The target is a DUF7662 domain-containing protein from Geodermatophilaceae, and the sequence used here may be a single domain of it.

Target sequence: MSKYDPLEQWLRDPRRGDEATLGFADVEELLGASLPASAGRHRAWWANDPTHVHARAWLHAGWVVDAVDQRSLRVRFRRAA

The binder is an antibody Fv, starting from: VH: QVQLVQSGAEVKKPGESVKVSCKASGYTGTPTNIHWVRQAPGQGLEWMGWINTLFDVLQYNEKFKGRVTITADKSTSTAYMELSSLRSEDTAVYYCARRLSGENYWGQGTTVTVSS VL: DIQMTQSPSSLSASVGDRVTITCKASQNVYEDLAWYQQKPGKAPKLLISSASTLQSGVPSRFSGSGSGTDFTLTISSLQPEDFATYFCQQDASSTWTFGQGTKVEIK

Predicted complex (target, then binder):
């Protein structure tokens, strides 16, 4: 049971639209835990790379990250086609 | 200042239930991310579960599943933990906690004593 | 569940000593490891998050290191106010688990 399971579960809701934009604070609320410093410092942390446990959460839900803005602390998820 | 303020100490008999409240005060948002942790006398910390009503997240430690109910009331900024079918082993201090990036808040603790 | 094992369970040290407490996870927790200080009758106080990030207001004599399964809390020069029990806690899973604690006694 990964700390990122709540994000996967939230994205798997079929009534969710095709895009979800969340602040990093919203992601932390959703996870019930802090994001690691790398999420704020390194754009690569948000890569759609299945070797990362956090990326598997959105990838297994059928979503990808398609934008991240580390200055405004926001991330956009989109359903994969 | 942000505080999590818990309800007062409780003395219960085996088989009864207890409901502990955790109110966020001085907080500008809804207390939507609340964990519950207990500590028996002289023992370590044991996570019981957590709730977030904004994202509809509710998870329990399997050890307590079936006996613990965690809820929240957004209008009063209050979370609740109810533990049923109490046993003497449930005697503990019960804490609520909120964890944010850069911040960590714990309630003052609620002592629940279960004795006959 | 991820089990967290602390060593030692207790220790005694003199003011000024360097104190090291270790925490071992039963599986990879990455850097998702926190250290808490707890004094009798008080709630735990967060010292270190993300393995090594010192919390605001925590003296710089406290430091954390490690990743994966092996983690260390170090107090570089023990002070009388550091008498407490220290816990590690993983949050790499949706279930928080805590180490059993290390009681630090000042001689």
């Amino acid at each position: 049971m990964s700390k990122y399971d709540p994000l996967e579960q939230w994205l798997r809701d079929p009534r969710r639209g095709d895009e979800a934009t969340l602040g990093f604070a919203d992601v932390e609320e959703l996870l019930g835990a802090s994001l690691p410093a790398s999420a704020g410092r390194h754009r690569a942390w948000w890569a759609n790379d299945p070797t990362h446990v956090h990326a598997r959460a959105w990838l297994h839900a059928g979503w990808v990250v398609d934008a991240v803005d580390q200055r405004s602390l926001r991330v956009r998820f989109r359903r994969a086609a | 200042q942000v505080q999590l303020v818990q309800s007062g100490a409780e003395v219960k008999k085996p088989g009864e239930s207890v409901k502990v409240s955790c109110k966020a005060s001085g907080y500008t948002g809804t207390p939507t991310n609340i964990h519950w942790v207990r500590q028996a006398p002289g023992q370590g910390l044991e996570w019981m579960g957590w709730i977030n009503t904004l994202f509809d997240v509710l998870q329990y430690n399997e050890k307590f599943k079936g006996r613990v109910t965690i809820t929240a009331d957004k209008s009063t900024s209050t979370a609740y933990m109810e533990l049923s079918s109490l046993r003497s082993e449930d005697t503990a201090v019960y804490y609520c906690a909120r964890r944010l990036s850069g911040e960590n808040y714990w309630g003052q603790g609620t002592t629940v004593t279960v004795s006959s | 569940d991820i089990q967290m094992t602390q060593s030692p369970s207790s220790l005694s040290a003199s003011v000024g000593d360097r104190v090291t407490i270790t925490c071992k996870a039963s599986q990879n927790v990455y850097e998702d490891l926190a250290w808490y200080q707890q004094k009798p009758g008080k709630a735990p106080k967060l010292l270190i998050s993300s393995a090594s990030t010192l919390q605001s207001g925590v003296p710089s004599r406290f430091s954390g290191s490690g990743s994966g399964t092996d983690f260390t809390l170090t107090i570089s020069s023990l002070q009388p106010e550091d008498f407490a029990t220290y816990f590690c806690q993983q949050d790499a899973s949706s279930t928080w688990t805590f180490g059993q604690g290390t009681k630090v006694e000042i001689k």

The site is a mix of helices and loops. It takes in the target's N-terminal stretch from Met1 to Trp10, the acidic helical pair Glu28 and Glu29, the leucines after them, and a loop beginning at Gly32, along with a few helical residues further on, including Val53.

Binder residues are marked VH or VL, and residues without a chain label belong to the target. Numbering is sequential along each chain and follows no antibody scheme. All structures and outcomes come from computed models and their interface scores, with nothing measured at the bench. Each round makes one substitution in the baseline, the best design up to that point.

## Round 1: VL Tyr30

Aspartate in place of VL Tyr30 scores about level with the baseline and is not kept. The tyrosine, in CDR-L1, rests against Val53, whereas the aspartate finds no lasting partner. Hydrogen bonds from VH His35 to Gly32, VH Asn52 to the Glu29 side chain and VL Ala92 to Lys3 also disappear. The contacts do not explain why these losses cost so little.

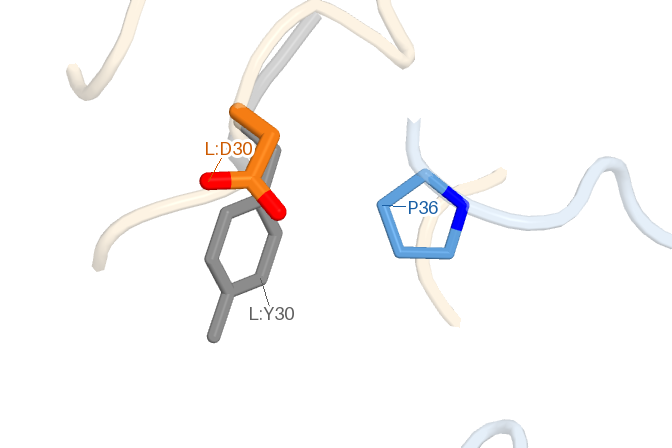
Aspartate (orange) in place of VL Tyr30 (gray), with target Pro36 (blue) and the old binder laid onto the new pose. Each close-up shows one of several predicted models, with close polar atoms joined by dashes; some don't hold up in repeat predictions, and the text doesn't count them.

## Round 2: VH His35

With tyrosine in place of VH His35, the design scores below the baseline. This CDR-H1 histidine hydrogen-bonds to the backbone of Gly32, while the tyrosine variant cannot be placed reliably on the target. A backbone partner has little freedom to adjust, so the longer, bulkier side chain may simply not fit. The histidine stays.

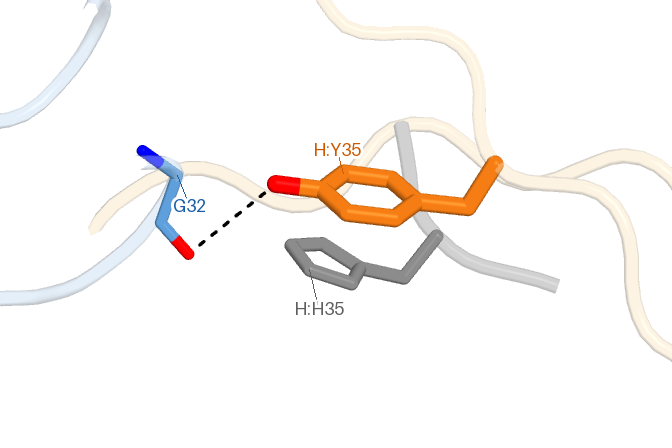
Tyrosine in place of VH His35, shown with target Gly32.

## Round 3: VH Phe55

Isoleucine in place of VH Phe55 is far superior by the score and enters the baseline. The CDR-H2 phenylalanine lies against Trp10, Asp26, Glu29 and Leu30. Isoleucine keeps Trp10, takes over Pro6 from VH Val57, and hydrogen-bonds to Gln9 through its backbone.

Elsewhere, VH Asn52 trades its bond to the Glu29 side chain for one to the Leu30 backbone, VH Asn33 settles against Gly32, and VL Glu31 gains a hydrogen bond to Ser38. The smaller, branched hydrophobe probably fits the Pro6 and Trp10 surface better and lets the rest of the Fv seat more closely.

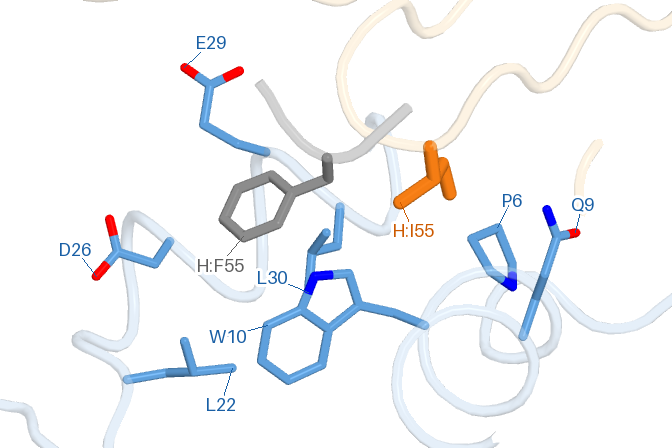
Isoleucine in place of VH Phe55, among target residues including Pro6, Gln9, Trp10 and Leu30.

## Round 4: VH Leu100

Putting aspartate in place of VH Leu100 gives a design that scores far below the baseline. From CDR-H3, the leucine covers Glu28, Glu29, Gly32 and Ala33, and the aspartate holds none of them. Contacts from VH Asn33 to Glu29, VL Ser50 to Ala37 and VL Asp91 to Lys3 are partly lost too. A carboxylate beside two glutamates likely adds repulsion to the loss of packing, and leucine is retained.

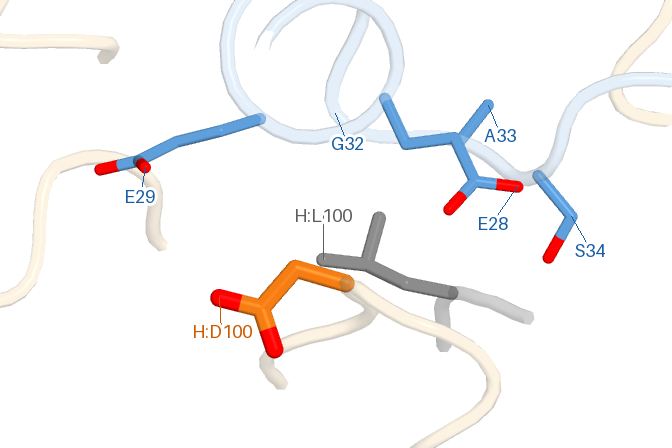
Aspartate in place of VH Leu100, with target Glu28, Glu29 and Gly32 to Ser34.

## Round 5: VH Asn33

Arginine in place of VH Asn33 is far inferior by the score and is dropped. The asparagine, in CDR-H1, hydrogen-bonds to both the backbone and side chain of Glu29 and leans on Gly32. With arginine, no dependable model of the complex emerges. A positive charge might seem to suit Glu29, but this spot close to the target's backbone probably lacks room for so long a side chain.

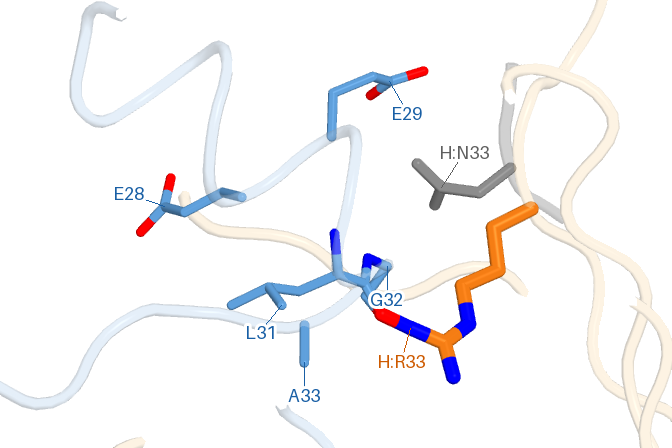
Arginine in place of VH Asn33, with target Glu28, Glu29 and Leu31 to Ala33.

## Round 6: VL Asp32

The variant with proline in place of VL Asp32 scores far below the baseline, which stands. The CDR-L1 aspartate lies against Lys3 and forms a salt bridge with it. Proline meets Ser34 instead, and the Fv shifts on the target. VH Val57 now reaches Met1 and VH Arg99 pairs with Glu28, but VH Asn33 and VH Leu100 each give up contacts. The new salt bridge apparently cannot make up for releasing Lys3, and proline may also distort the loop.

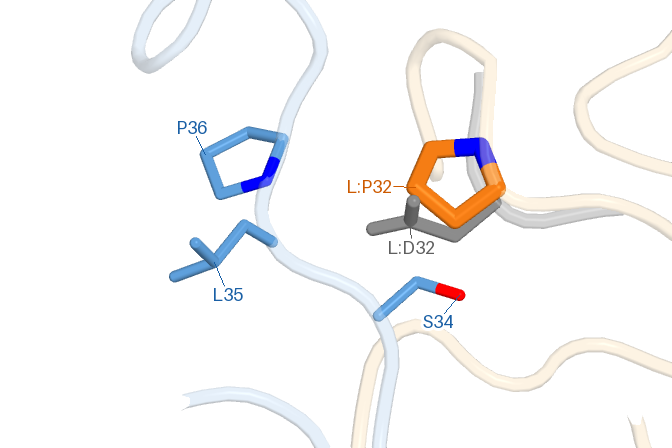
Proline in place of VL Asp32, with target Ser34, Leu35 and Pro36 and the old binder laid onto the new pose.

## Round 7: VL Glu31

By the score, aspartate in place of VL Glu31 is inferior, so the glutamate remains. From CDR-L1 it stretches across Pro36 to hydrogen-bond with Ser38, while aspartate only grazes Pro36, Ala37 and Ser38. VL Ser50 also loses Ala37, and VL Ala92 its backbone bond to Lys3. Since the charge is the same, the likely cause is reach: aspartate is one methylene shorter.

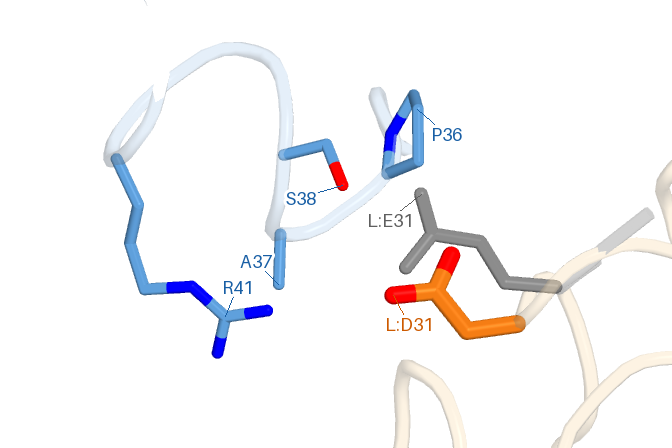
Aspartate in place of VL Glu31, shown with target Pro36, Ala37, Ser38 and Arg41.

## Round 8: VH Arg98

Proline in place of VH Arg98 scores far below the baseline and is discarded. The arginine, at the start of CDR-H3, makes a salt bridge with Glu29, and the variant has no trustworthy placement on the target. Proline both removes the charge and constrains the backbone, and this round cannot separate the two effects.

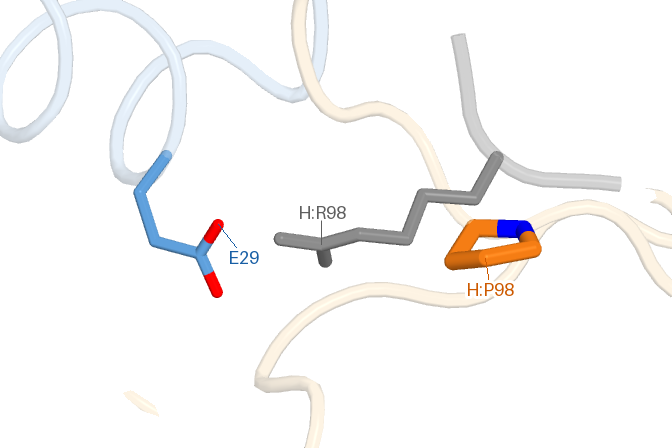
Proline in place of VH Arg98, with target Glu29.

## Round 9: VL Asp32

With phenylalanine in place of VL Asp32, the design is far inferior by the score, and the baseline holds. An aromatic ring cannot reproduce the aspartate's salt bridge to Lys3, and the binding arrangement becomes uncertain. Two very different uncharged residues have now fared badly here, which suggests that the negative charge is what counts.

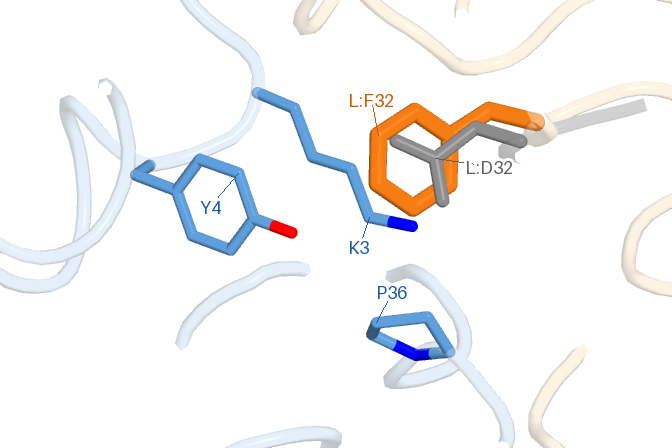
Phenylalanine in place of VL Asp32, with target Lys3, Tyr4 and Pro36.

## Round 10: VH Asn33

Histidine in place of VH Asn33 leaves the score essentially unchanged, and the baseline keeps asparagine. Histidine preserves the hydrogen bond to the Glu29 side chain and the contact with Gly32. The bond to the Glu29 backbone goes, as does the contact between VH Leu100 and Gly32. The position seems to tolerate a mid-sized, largely neutral side chain without needing that backbone bond.

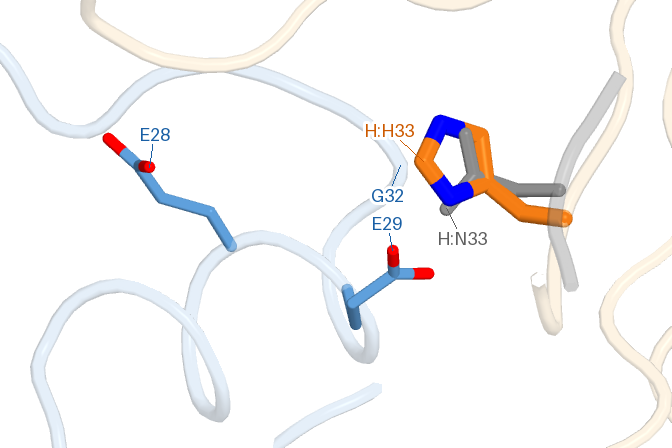
Histidine in place of VH Asn33, shown with target Glu28, Glu29 and Gly32.

## Round 11: VH Asn33

Glycine in place of VH Asn33 scores above the baseline and is carried forward. It gives up the asparagine's hydrogen bonds and Gly32 contact, and merely brushes Glu29. In exchange, the backbone of neighbouring VH Thr32 bonds to Glu29, and VH Arg99 forms a backbone-to-backbone hydrogen bond with Ser34. Removing the side chain plausibly gives CDR-H1 and CDR-H3 the room or flexibility to engage through their main chains.

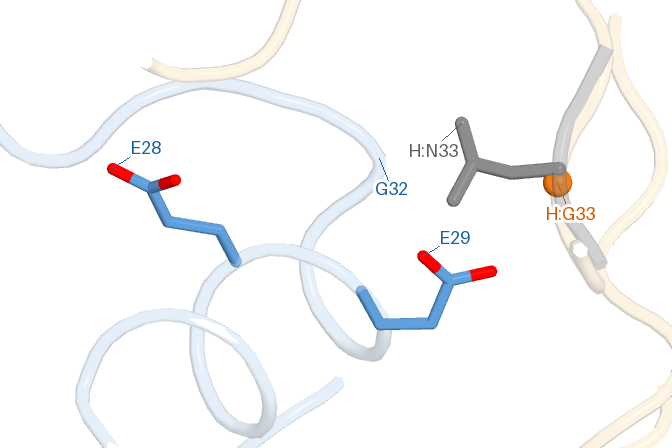
Glycine in place of VH Asn33, shown with target Glu28, Glu29 and Gly32.

## Round 12: VH Leu100

A design with histidine in place of VH Leu100 scores far below the new baseline and is set aside. Leucine's packing against Glu28, Gly32 and Ala33 gives way to a hydrogen bond with Glu29. VH Arg99 gains a salt bridge to Glu28 and contacts with Ala33 and Ser34, but both backbone bonds acquired in round 11 vanish, along with that from VH Ser101 to Glu28. The polar ring appears to disturb how the loops sit, at a cost the new contacts do not repay.

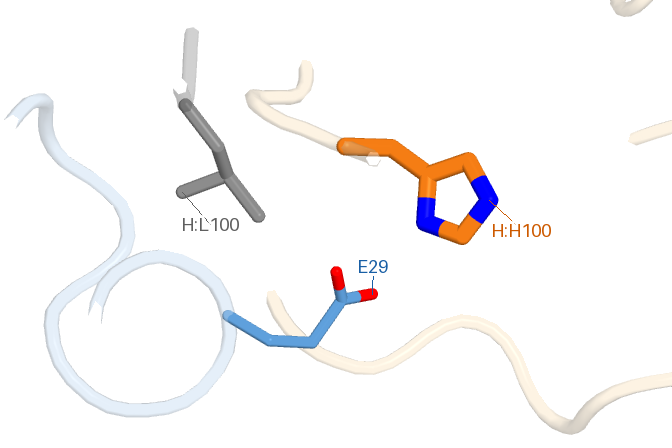
Histidine in place of VH Leu100, with target Glu29 and the old binder laid onto the new pose.

## Round 13: VL Asp91

Arginine in place of VL Asp91 proves far inferior by the score, and aspartate stays. This CDR-L3 residue holds Lys3 through a salt bridge and a backbone hydrogen bond, sharing the lysine with VL Asp32. The variant yields no convincing complex, probably because it sets a bulky positive group against another positive charge.

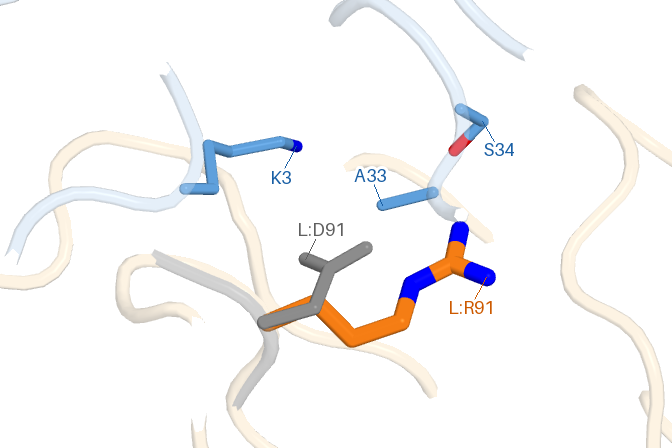
Arginine in place of VL Asp91, laid onto the earlier design's pose, with target Lys3, Ala33 and Ser34.

## Round 14: VH Leu100

Valine in place of VH Leu100 scores below the baseline and is not adopted. Where leucine rests on Glu28, Gly32 and Ala33, valine only skims Glu28 and Glu29, and the VH Thr32 backbone bond to Glu29 is lost. The penalty is milder than with aspartate or histidine, suggesting that nonpolar character helps but leucine's length is needed too.

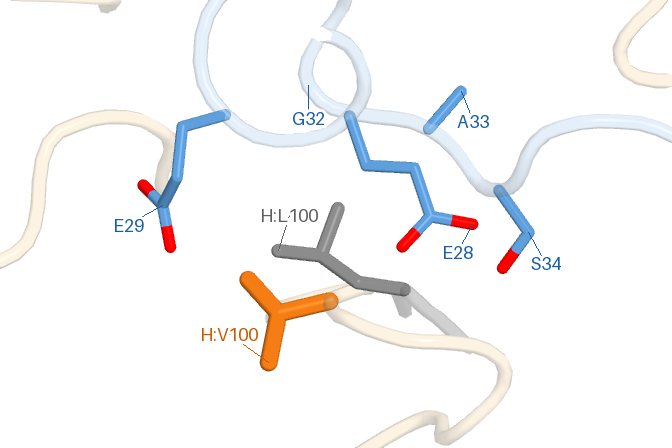
Valine in place of VH Leu100, with target Glu28, Glu29 and Gly32 to Ser34.

## Round 15: VH Thr32

With alanine in place of VH Thr32, the design scores on a par with the baseline, which retains threonine. Both residues lie against Glu29 and bond to it through the CDR-H1 backbone. Only the hydroxyl's hydrogen bond is missing with alanine, so that bond seems to add little.

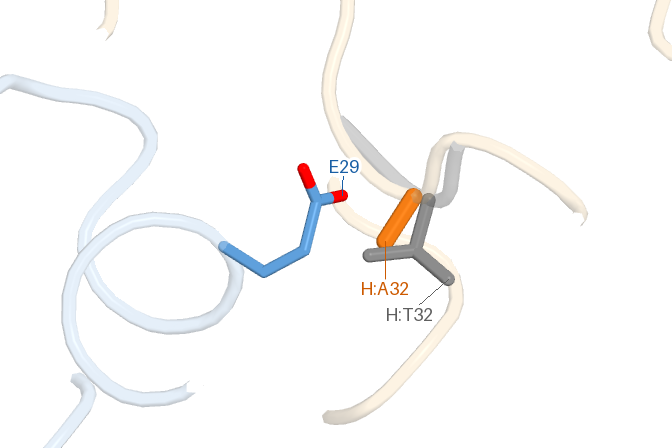
Alanine in place of VH Thr32, with target Glu29.

## Round 16: VH Pro31

Glutamate in place of VH Pro31 scores far below the baseline and is rejected. The proline has only marginal contact with Glu29, and the glutamate has no persistent target contact. Yet backbone bonds break from VH Thr32 to Glu29, VH Arg99 to Ser34 and VL Ala92 to Lys3. Proline may hold CDR-H1 in shape, and an added acid near Glu29 may also be repelled.

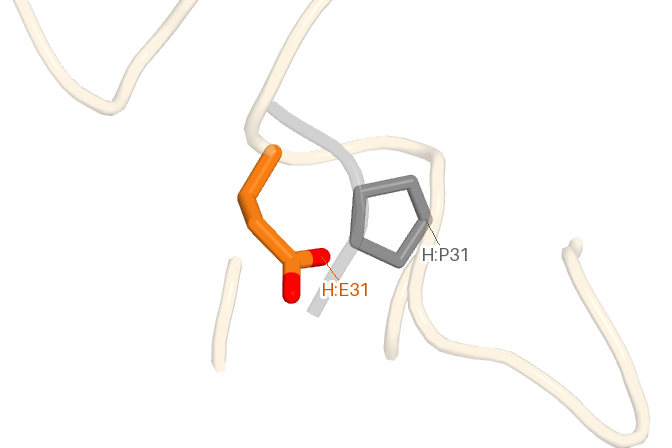
Glutamate in place of VH Pro31, with the old binder laid onto the new pose and no target residue near enough to draw.

## Round 17: VH Arg98

By the score, glutamate in place of VH Arg98 is far inferior, and the baseline is unchanged. The salt-bridge partner of Glu29 becomes a like charge, and the Fv finds no well-defined position. Taken with the proline result, this points to the positive charge as an important anchor.

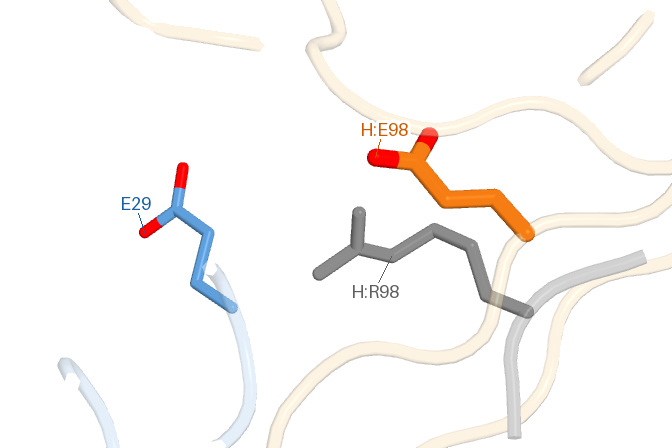
Glutamate in place of VH Arg98, with target Glu29.

## Round 18: VH Gly33

Aspartate in place of VH Gly33 scores far below the baseline, so glycine remains. The glycine sits just within reach of Glu29, and with aspartate the complex cannot be modelled with confidence. Asparagine is about the same size and is tolerated here, so repulsion from Glu29 is a likelier cause than bulk.

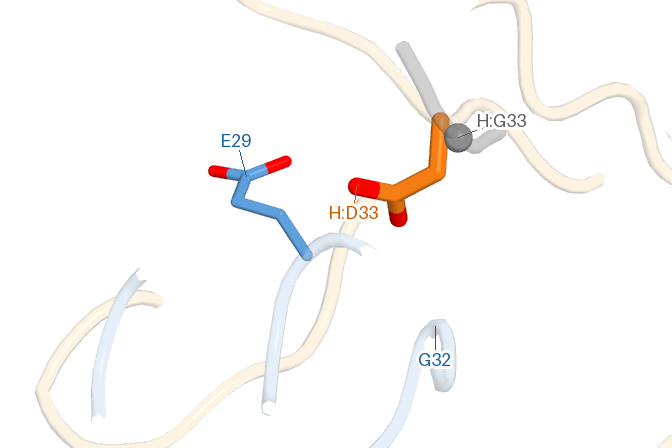
Aspartate in place of VH Gly33, shown with target Glu29 and Gly32.

## The final design

The best design overall is the one from round 11: VH: QVQLVQSGAEVKKPGESVKVSCKASGYTGTPTGIHWVRQAPGQGLEWMGWINTLIDVLQYNEKFKGRVTITADKSTSTAYMELSSLRSEDTAVYYCARRLSGENYWGQGTTVTVSS VL: DIQMTQSPSSLSASVGDRVTITCKASQNVYEDLAWYQQKPGKAPKLLISSASTLQSGVPSRFSGSGSGTDFTLTISSLQPEDFATYFCQQDASSTWTFGQGTKVEIK

It carries isoleucine in place of VH Phe55 and glycine in place of VH Asn33. It scores far above the starting design, and its interface is predicted with moderate confidence.

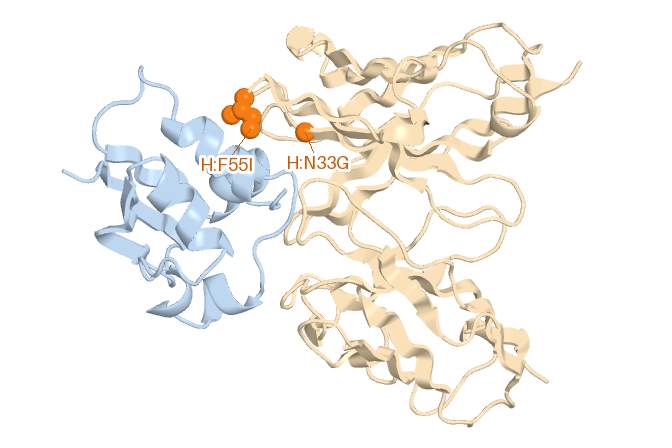
The whole final complex, with the target pale blue, the binder pale orange and the side chains that differ from the start as orange spheres.

## What the target wants

The predictions favor complementary charges at two points: VH Arg98 against Glu29, and VL Asp32 and VL Asp91 around Lys3. They also favor aliphatic side chains of a particular fit, with isoleucine preferred to phenylalanine at VH 55 on Pro6 and Trp10, and leucine at VH 100 spanning Glu28, Gly32 and Ala33. At VL 31, the length of glutamate appears necessary to reach Ser38.

In CDR-H1, the models prefer residues that seem to let the backbones meet: proline at VH 31, glycine at VH 33 and histidine at VH 35. VH 32 accepts alanine and VL 30 accepts aspartate, though neither brings a gain.

For predicted binding, the changes to avoid are removing or reversing the anchoring charges, adding acids near Glu28 and Glu29 at VH 31, 33 or 100, and putting a shorter or polar residue at VH 100. Large side chains close to the target's backbone, such as arginine at VH 33 or tyrosine at VH 35, are disfavored as well.